Substitutions in a nanobody directed at a Flavobacterium sigma factor sensor

The starting design was a 114-residue nanobody set against a helical surface of a Flavobacterium ECF-type sigma factor sensor, possibly a single domain of that protein. All structures and binding effects described here were predicted rather than measured.

Target sequence: MKKLLLTLLICASSISFAQEGREGGRIDAMRIAFITERLELTPAEAEKFWPVYNAYRSREKEIRKSKYMTVRGINNANLTEKEAATALAEIEKGETDLHENRRGFISKLKQIIPALKILKLKKAEDDFNRQLLKRYRNNKD

Starting nanobody: QVQLQESGGGLVQAGGSLRLSCAASGSVVSDNVVGWYRQAPGKQREFVAISGGGSALYAGSVKGRFTISRDNAKNTVYLQMNSLEPEDTAVYYCNVFIRLVFYWGQGTQVTVSA

Computed backbone of the complex, before any changes:
Amino acid sequence: MKKLLLTLLICASSISFAQEGREGGRIDAMRIAFITERLELTPAEAEKFWPVYNAYRSREKEIRKSKYMTVRGINNANLTEKEAATALAEIEKGETDLHENRRGFISKLKQIIPALKILKLKKAEDDFNRQLLKRYRNNKD
Amino acid sequence: QVQLQESGGGLVQAGGSLRLSCAASGSVVSDNVVGWYRQAPGKQREFVAISGGGSALYAGSVKGRFTISRDNAKNTVYLQMNSLEPEDTAVYYCNVFIRLVFYWGQGTQVTVSA
């Protein structure tokens, strides 16, 4: 009984660790490596940075999806003035939510990495995305 | 704990080819992101190539001329460099990215003469 319970705890821990270590596709792993190098994150910084960055990106995606669904709904309907005003307010709230998400993210990063590295983040993201786009176009040739 | 050893650098004339190798201690190449970087005198280290899960990205200056590859059985990463130009002169470093930590080799010198 106790040895079986201990075995199950070890197996459950290993399963949980393996699942948490899987970020998704190959592109996510390459993004993590690329940005980690470009910001010159130390191992200690990287361990704190990536959970915060991933949470930020997940929230950003939720907000952008909600904004997209609002805009799509507008394009598919004949709106009254009241409905149009409501949709406009939802879009504006989405922009505010994106700003506050980014502000909170930067605030958390200030506790984890130097401001100089935070400044490098936008360029690192843009550089990585540009490399993905350029590779995609070349593979189509 | 992971040790990387580059080899294959040297002197080559412009237009020539070199193949760099990076041998890793332990079975770390198959499951991890691997890459090549270079540093020319007086310049910052720059990205050359990165490979993860069967995909590869290249710096624009080397695309079409350089190819990153791996031999998982030998725990070795390669950089095939073709059509070399004097601007490719640098110390070339390989790396492996394991659980948010980069492990770097000591580098191998590549010199391309005009």

Numbering is sequential along each chain, not by an antibody scheme. In CDR1, Val33 lay on target Ala29, Met30 and Ala33. CDR2 reached target Arg26, Met30, Phe128, Leu132 and Arg135, while CDR3 covered target Ile32, Ala33, Thr36, Glu37, Pro43, Ala46, Glu47 and Trp50. In the framework, Tyr37, Arg45 and Trp104 met target Glu37, and Phe47 rested on target Phe34 and Gln131. Each step modified the best design so far, termed the incumbent, and was compared with it.

Step 1. Predicted binding with tyrosine in place of Gly53 and arginine in place of Ala56, both in CDR2, was far weaker. The original residues had hydrogen-bonded through their backbones to target Arg26 and Arg135, respectively. The variant could not be placed reliably. Crowding of the loop, or added positive charge near these arginines, may have been responsible.

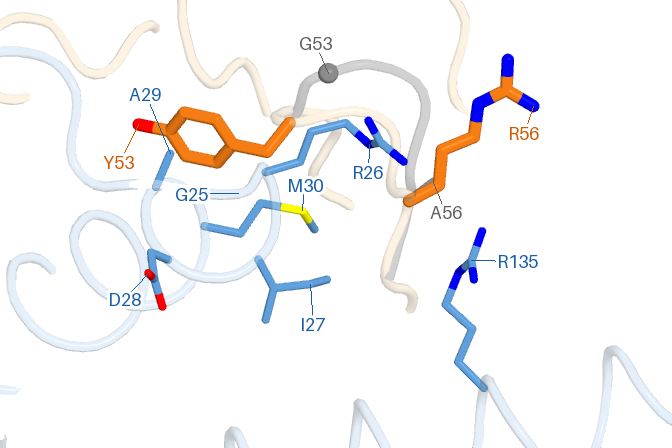
Tyr53 and Arg56, overlaid on the earlier pose near target Arg26, Met30 and Arg135, with old side chains gray, new ones orange and target residues blue. In every panel, a dashed line is a polar contact in that particular model; some don't hold up in repeat predictions, and the text doesn't count them.

Step 2. The variant with tryptophan in place of Tyr58 (CDR2), tyrosine in place of Phe97 and aspartate in place of Val101 (both CDR3) showed a large predicted affinity loss. Tyr58 had grazed target Gln131, Phe97 had covered target Ile32, Ala33 and Thr36, and Val101 had met target Pro43. No dependable pose emerged, although a hydroxyl and a charge plausibly suited these largely nonpolar contacts poorly.

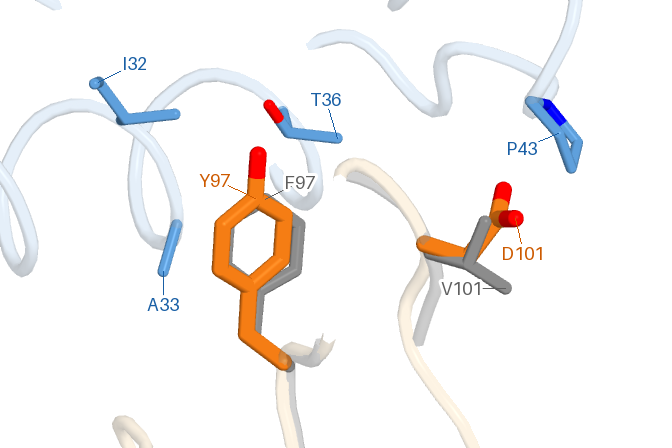
Tyr97 and Asp101, overlaid on the earlier pose beside target Ile32, Ala33, Thr36 and Pro43.

Step 3. Given tyrosine in place of Val33, glutamate in place of Ile50 and threonine in place of Leu57, modelled binding dropped. All three original side chains had touched target Met30. The nanobody now sat differently: Tyr33 met target Lys65 and Tyr68, Glu50 formed a hydrogen bond to target Tyr68 and a salt bridge to target Arg72, and Thr57 had no lasting partner. Losing the nonpolar cover over the methionine may have prompted the move.

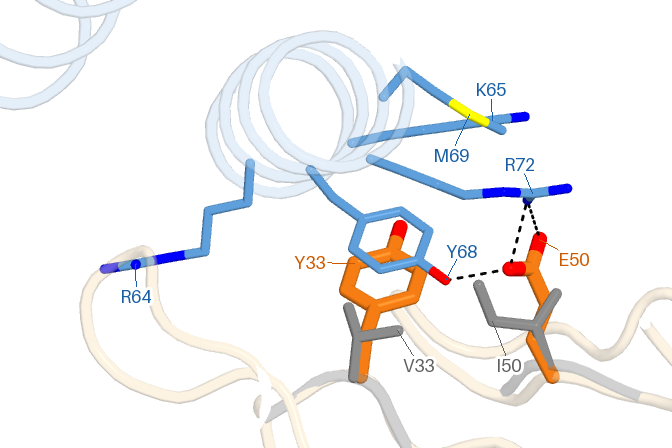
Tyr33 and Glu50 near target Lys65, Tyr68 and Arg72, with the old binder overlaid on the new pose.

Step 4. Glutamate in place of Gly54, isoleucine in place of Leu100 and lysine in place of Phe102 pushed computed binding sharply downward. Gly54 had brushed target Arg26, Leu100 had lain on target Ala46, Glu47 and Trp50, and Phe102 on target Ala33, Thr36 and Glu37. The variant's placement was too uncertain to reveal a cause, and the starting design remained the incumbent.

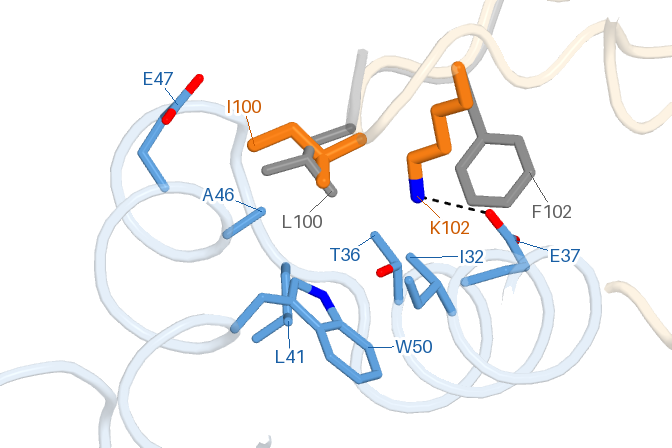
Ile100 and Lys102 with target Thr36, Glu37, Ala46, Glu47 and Trp50.

Step 5. Predicted binding with leucine in place of Phe102 was stronger. This CDR3 position kept target Thr36 and Glu37 but lost target Ala33, while nanobody Lys63 gained contact with target Asn138. The smaller aliphatic side chain may have let the nanobody settle more comfortably against the helix. The variant became the incumbent.

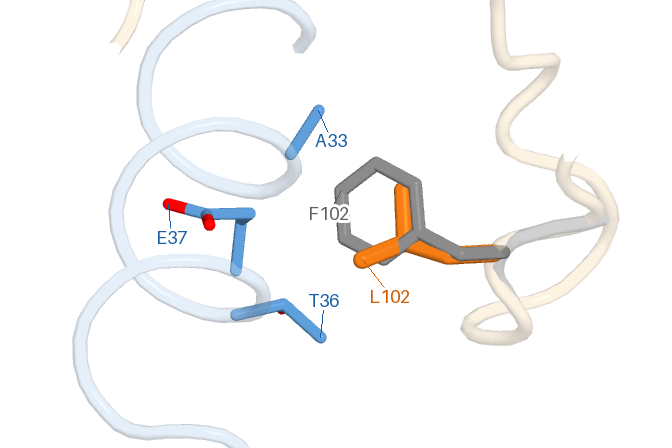
Leu102 beside target Ala33, Thr36 and Glu37.

Step 6. Isoleucine in place of Ser55 and tyrosine in place of Leu100 gave a predicted affinity gain. The serine had hardly reached the target, whereas Ile55 packed against target Glu23, Arg26, Met30 and Arg135. Tyr100 kept the leucine's partners and added target Ile32, while nanobody Leu57 lost target Met30. Both larger side chains probably buried more surface, though their contributions were not separated. Both were carried forward.

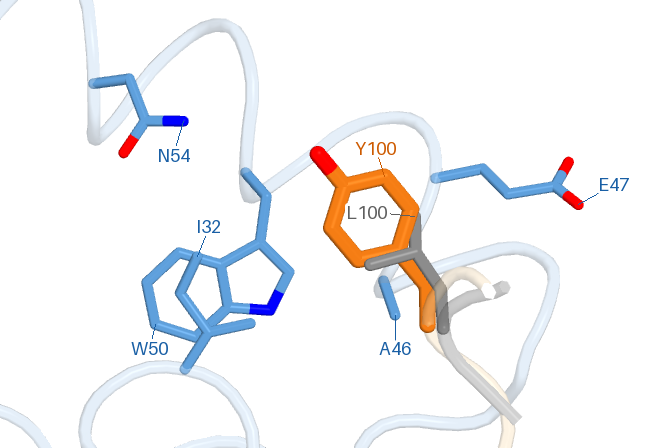
Tyr100 among target Ile32, Ala46, Glu47, Trp50 and Asn54.

Step 7. Given histidine in place of Gly52, aspartate in place of Gly54 and leucine in place of Phe97, modelled binding rose. His52 turned glancing contact with target Arg26 and Met30 into packing. Previously unengaged position 54 formed a salt bridge to that arginine, perhaps offsetting the loss of Gly53's backbone hydrogen bond. Leu97 kept target Ile32 and Ala33 but released Thr36. Nanobody Tyr100 gained target Pro51, and Leu102 gained target Ala33. The set was retained as a whole.

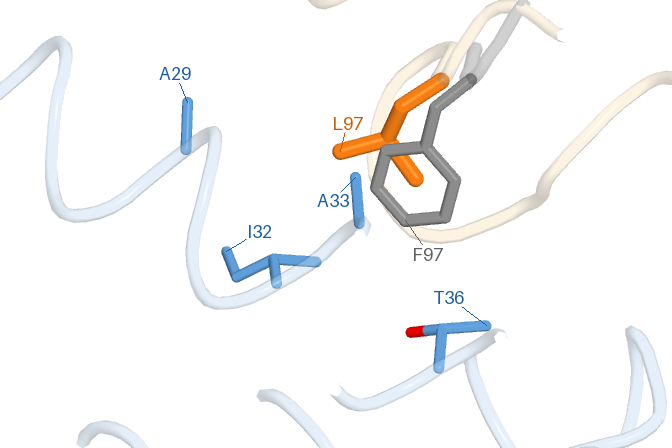
Leu97 with target Ala29, Ile32, Ala33 and Thr36.

Step 8. Tyrosine in place of Val33, this time alone, pushed computed binding downward. The ring kept target Met30 and Ala33 but ceded target Ala29 to nanobody His52 and Leu97. Farther away, nanobody Phe47, Ile55 and Leu57 lost target Phe34, Arg135 and Phe128, respectively. The bulky side chain seemed to shift the nanobody on the helix.

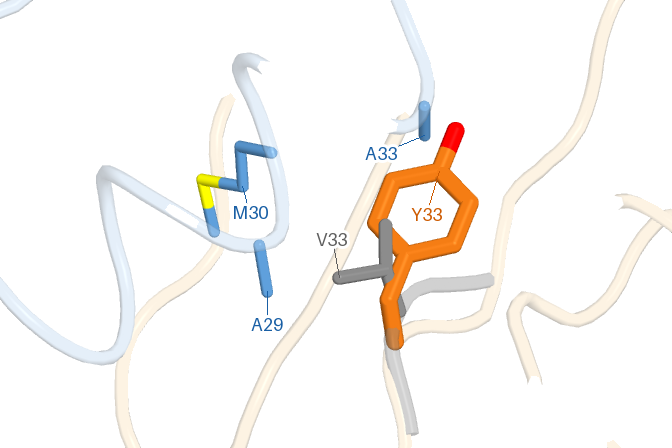
Tyr33 facing target Ala29, Met30 and Ala33.

Step 9. Predicted binding with phenylalanine in place of Tyr58 was about the same. Either ring only skimmed target Gln131, so the hydroxyl apparently contributed little at this edge of the interface. The incumbent was kept.

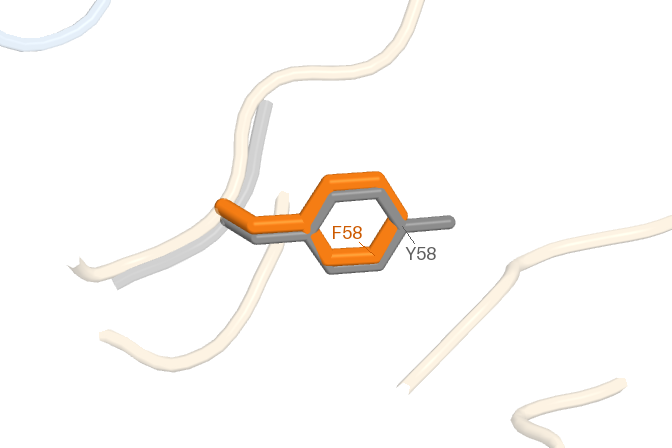
Phe58, with no target residue near enough to be drawn.

Step 10. Methionine in place of Leu97, leucine in place of Tyr100 and methionine in place of Val101 gave a predicted affinity loss. Met97 added target Thr36, Met101 stayed on target Pro43, and nanobody Leu102 lost target Ala33. Leu100 held target Ala46 and Trp50 but lacked the tyrosine's packing on target Ile32 and Pro51 and its hydrogen bond to target Asn54. That reduced reach was a likely, though not isolated, cause.

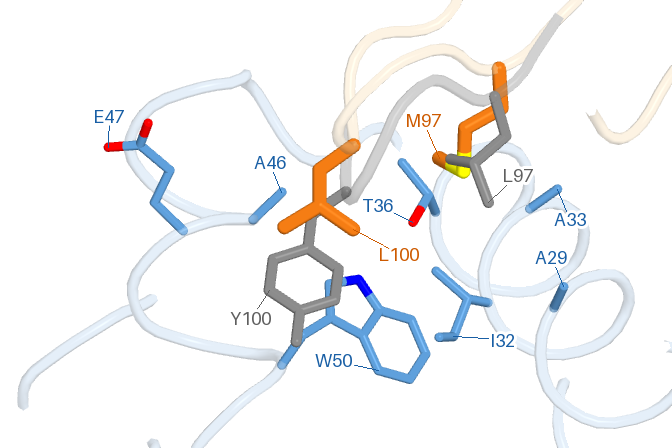
Leu100 and Met97 near target Ile32, Ala33, Thr36, Ala46 and Trp50.

Step 11. Given histidine in place of Arg99, modelled binding stayed roughly level. The arginine had grazed target Ile32 and the histidine grazed target Glu47, suggesting that this CDR3 position bore little load. The substitution was not adopted.

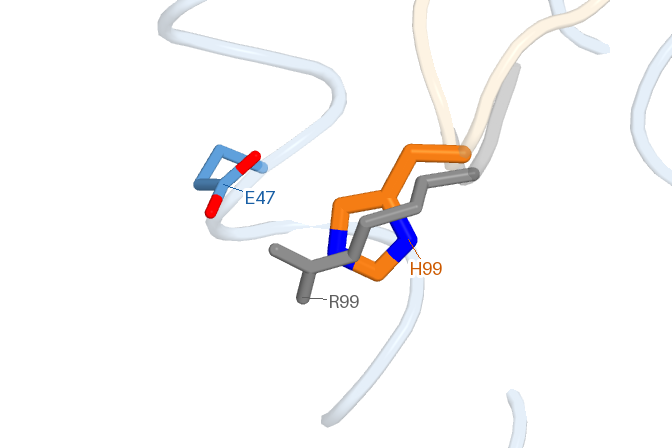
His99 near target Glu47.

Step 12. Tryptophan in place of Ile55 and methionine in place of Leu102 pushed computed binding downward. Trp55 added target Ile27 and Tyr136 to the isoleucine's partners, Met102 kept those of the leucine, and nanobody His52 gained target Ala29. The contacts did not explain the decline, since the interface grew broader.

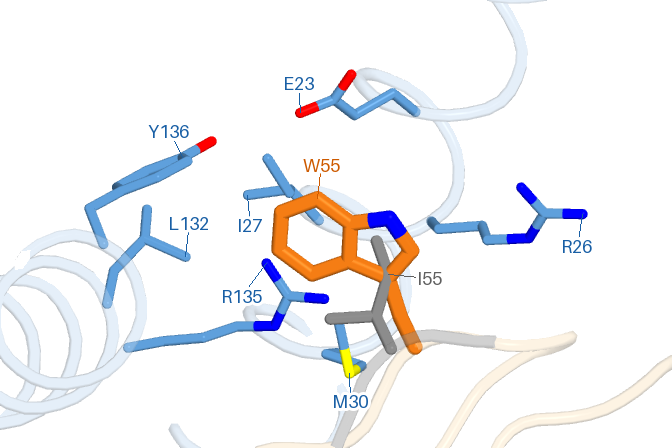
Trp55 among target Glu23, Arg26, Ile27, Met30, Arg135 and Tyr136.

Step 13. Predicted binding with alanine in place of Val33 was essentially unchanged. The shorter side chain kept target Ala29 and Met30 but no longer reached target Ala33, while nanobody Leu97 gained target Ala29. Together with step 8, this suggested that the position tolerated shrinkage better than bulk. Valine was retained.

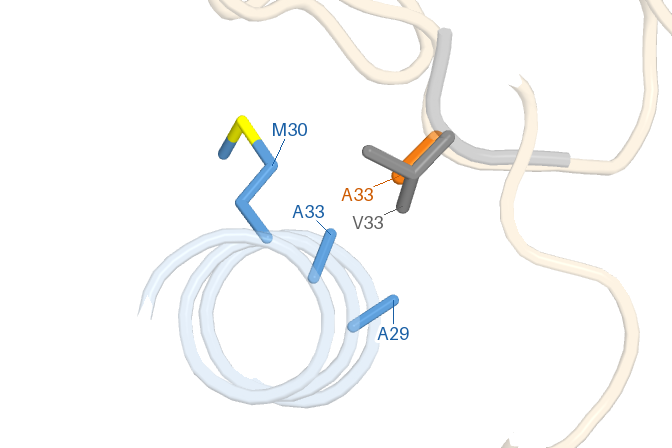
Nanobody Ala33 beside target Ala29, Met30 and Ala33.

Step 14. Glycine in place of Ser51 and methionine in place of Leu57 left predicted affinity near parity. Position 51 lost a marginal contact with target Met30. Met57 reached that residue while keeping target Phe128, Gln131, Leu132 and Arg135, so this patch appeared to accept either nonpolar side chain. The incumbent stood.

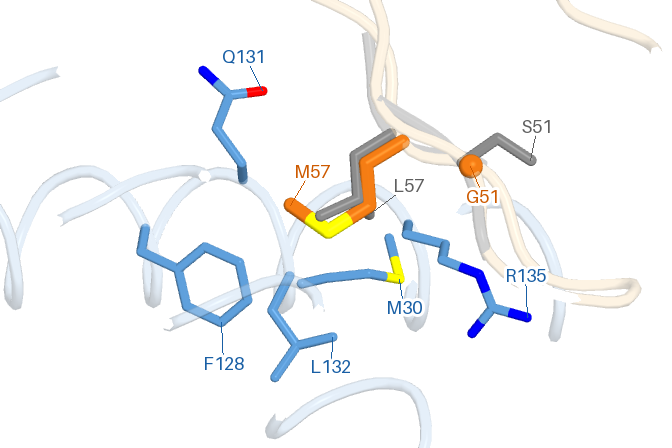
Met57 and Gly51 with target Met30, Phe128, Gln131, Leu132 and Arg135.

Step 15. Given valine in place of His52, serine in place of Asp54 and lysine in place of Tyr100, modelled binding dropped. Val52 still packed on target Arg26 and Met30, but Ser54 could not maintain the salt bridge. Lys100 kept target Ile32 and Trp50 while losing Ala46, Pro51 and the hydrogen bond to Asn54, and nanobody Phe47 lost target Gln131. Any of these losses could have contributed.

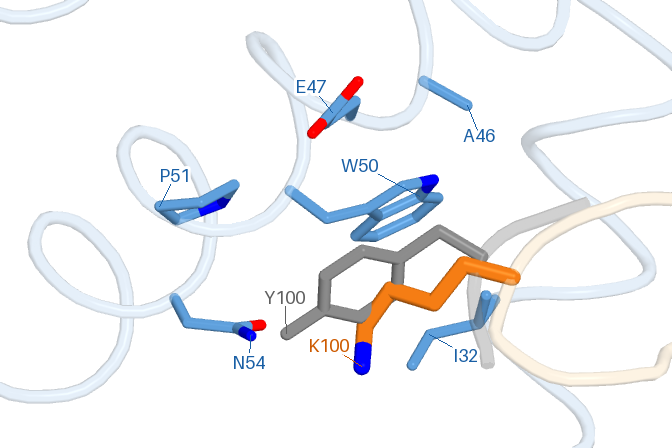
Lys100 near target Ile32, Ala46, Trp50, Pro51 and Asn54.

The best design overall came from step 7 and differed from the start by His52, Asp54, Ile55, Leu97, Tyr100 and Leu102. Its interface was modelled with confidence, and its predicted binding was far stronger than that of the starting design.

Final nanobody: QVQLQESGGGLVQAGGSLRLSCAASGSVVSDNVVGWYRQAPGKQREFVAISHGDIALYAGSVKGRFTISRDNAKNTVYLQMNSLEPEDTAVYYCNVLIRYVLYWGQGTQVTVSA

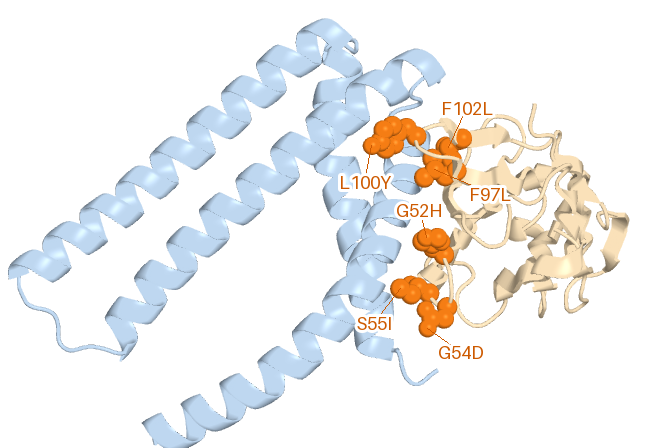
The final complex, with the target pale blue, the nanobody pale orange and side chains that differ from the start as orange spheres.

The predictions favored compact, mostly nonpolar side chains along the target helix from Ala29 to Glu37: valine or alanine at nanobody position 33, isoleucine at 50 and leucine at 97 and 102. Around target Arg26 and Met30, they favored histidine at 52, aspartate at 54 and isoleucine at 55. Tyrosine at 100 spanned target Ile32, Trp50 and Pro51 while hydrogen-bonding to Asn54, and leucine or methionine at 57 suited target Phe128 and Leu132. Of the adopted substitutions, only leucine at 102 was tested alone. The framework contacts, including the salt bridge from Arg45 to target Glu37, were present in the final design but never varied.

The clearest thing to avoid was tyrosine at nanobody position 33. Combinations that enlarged positions 53 and 56, put tryptophan at 55, replaced Tyr100, or introduced charge at 50, 101 or 102 were also predicted to bind less well, although no single substitution within them could be blamed.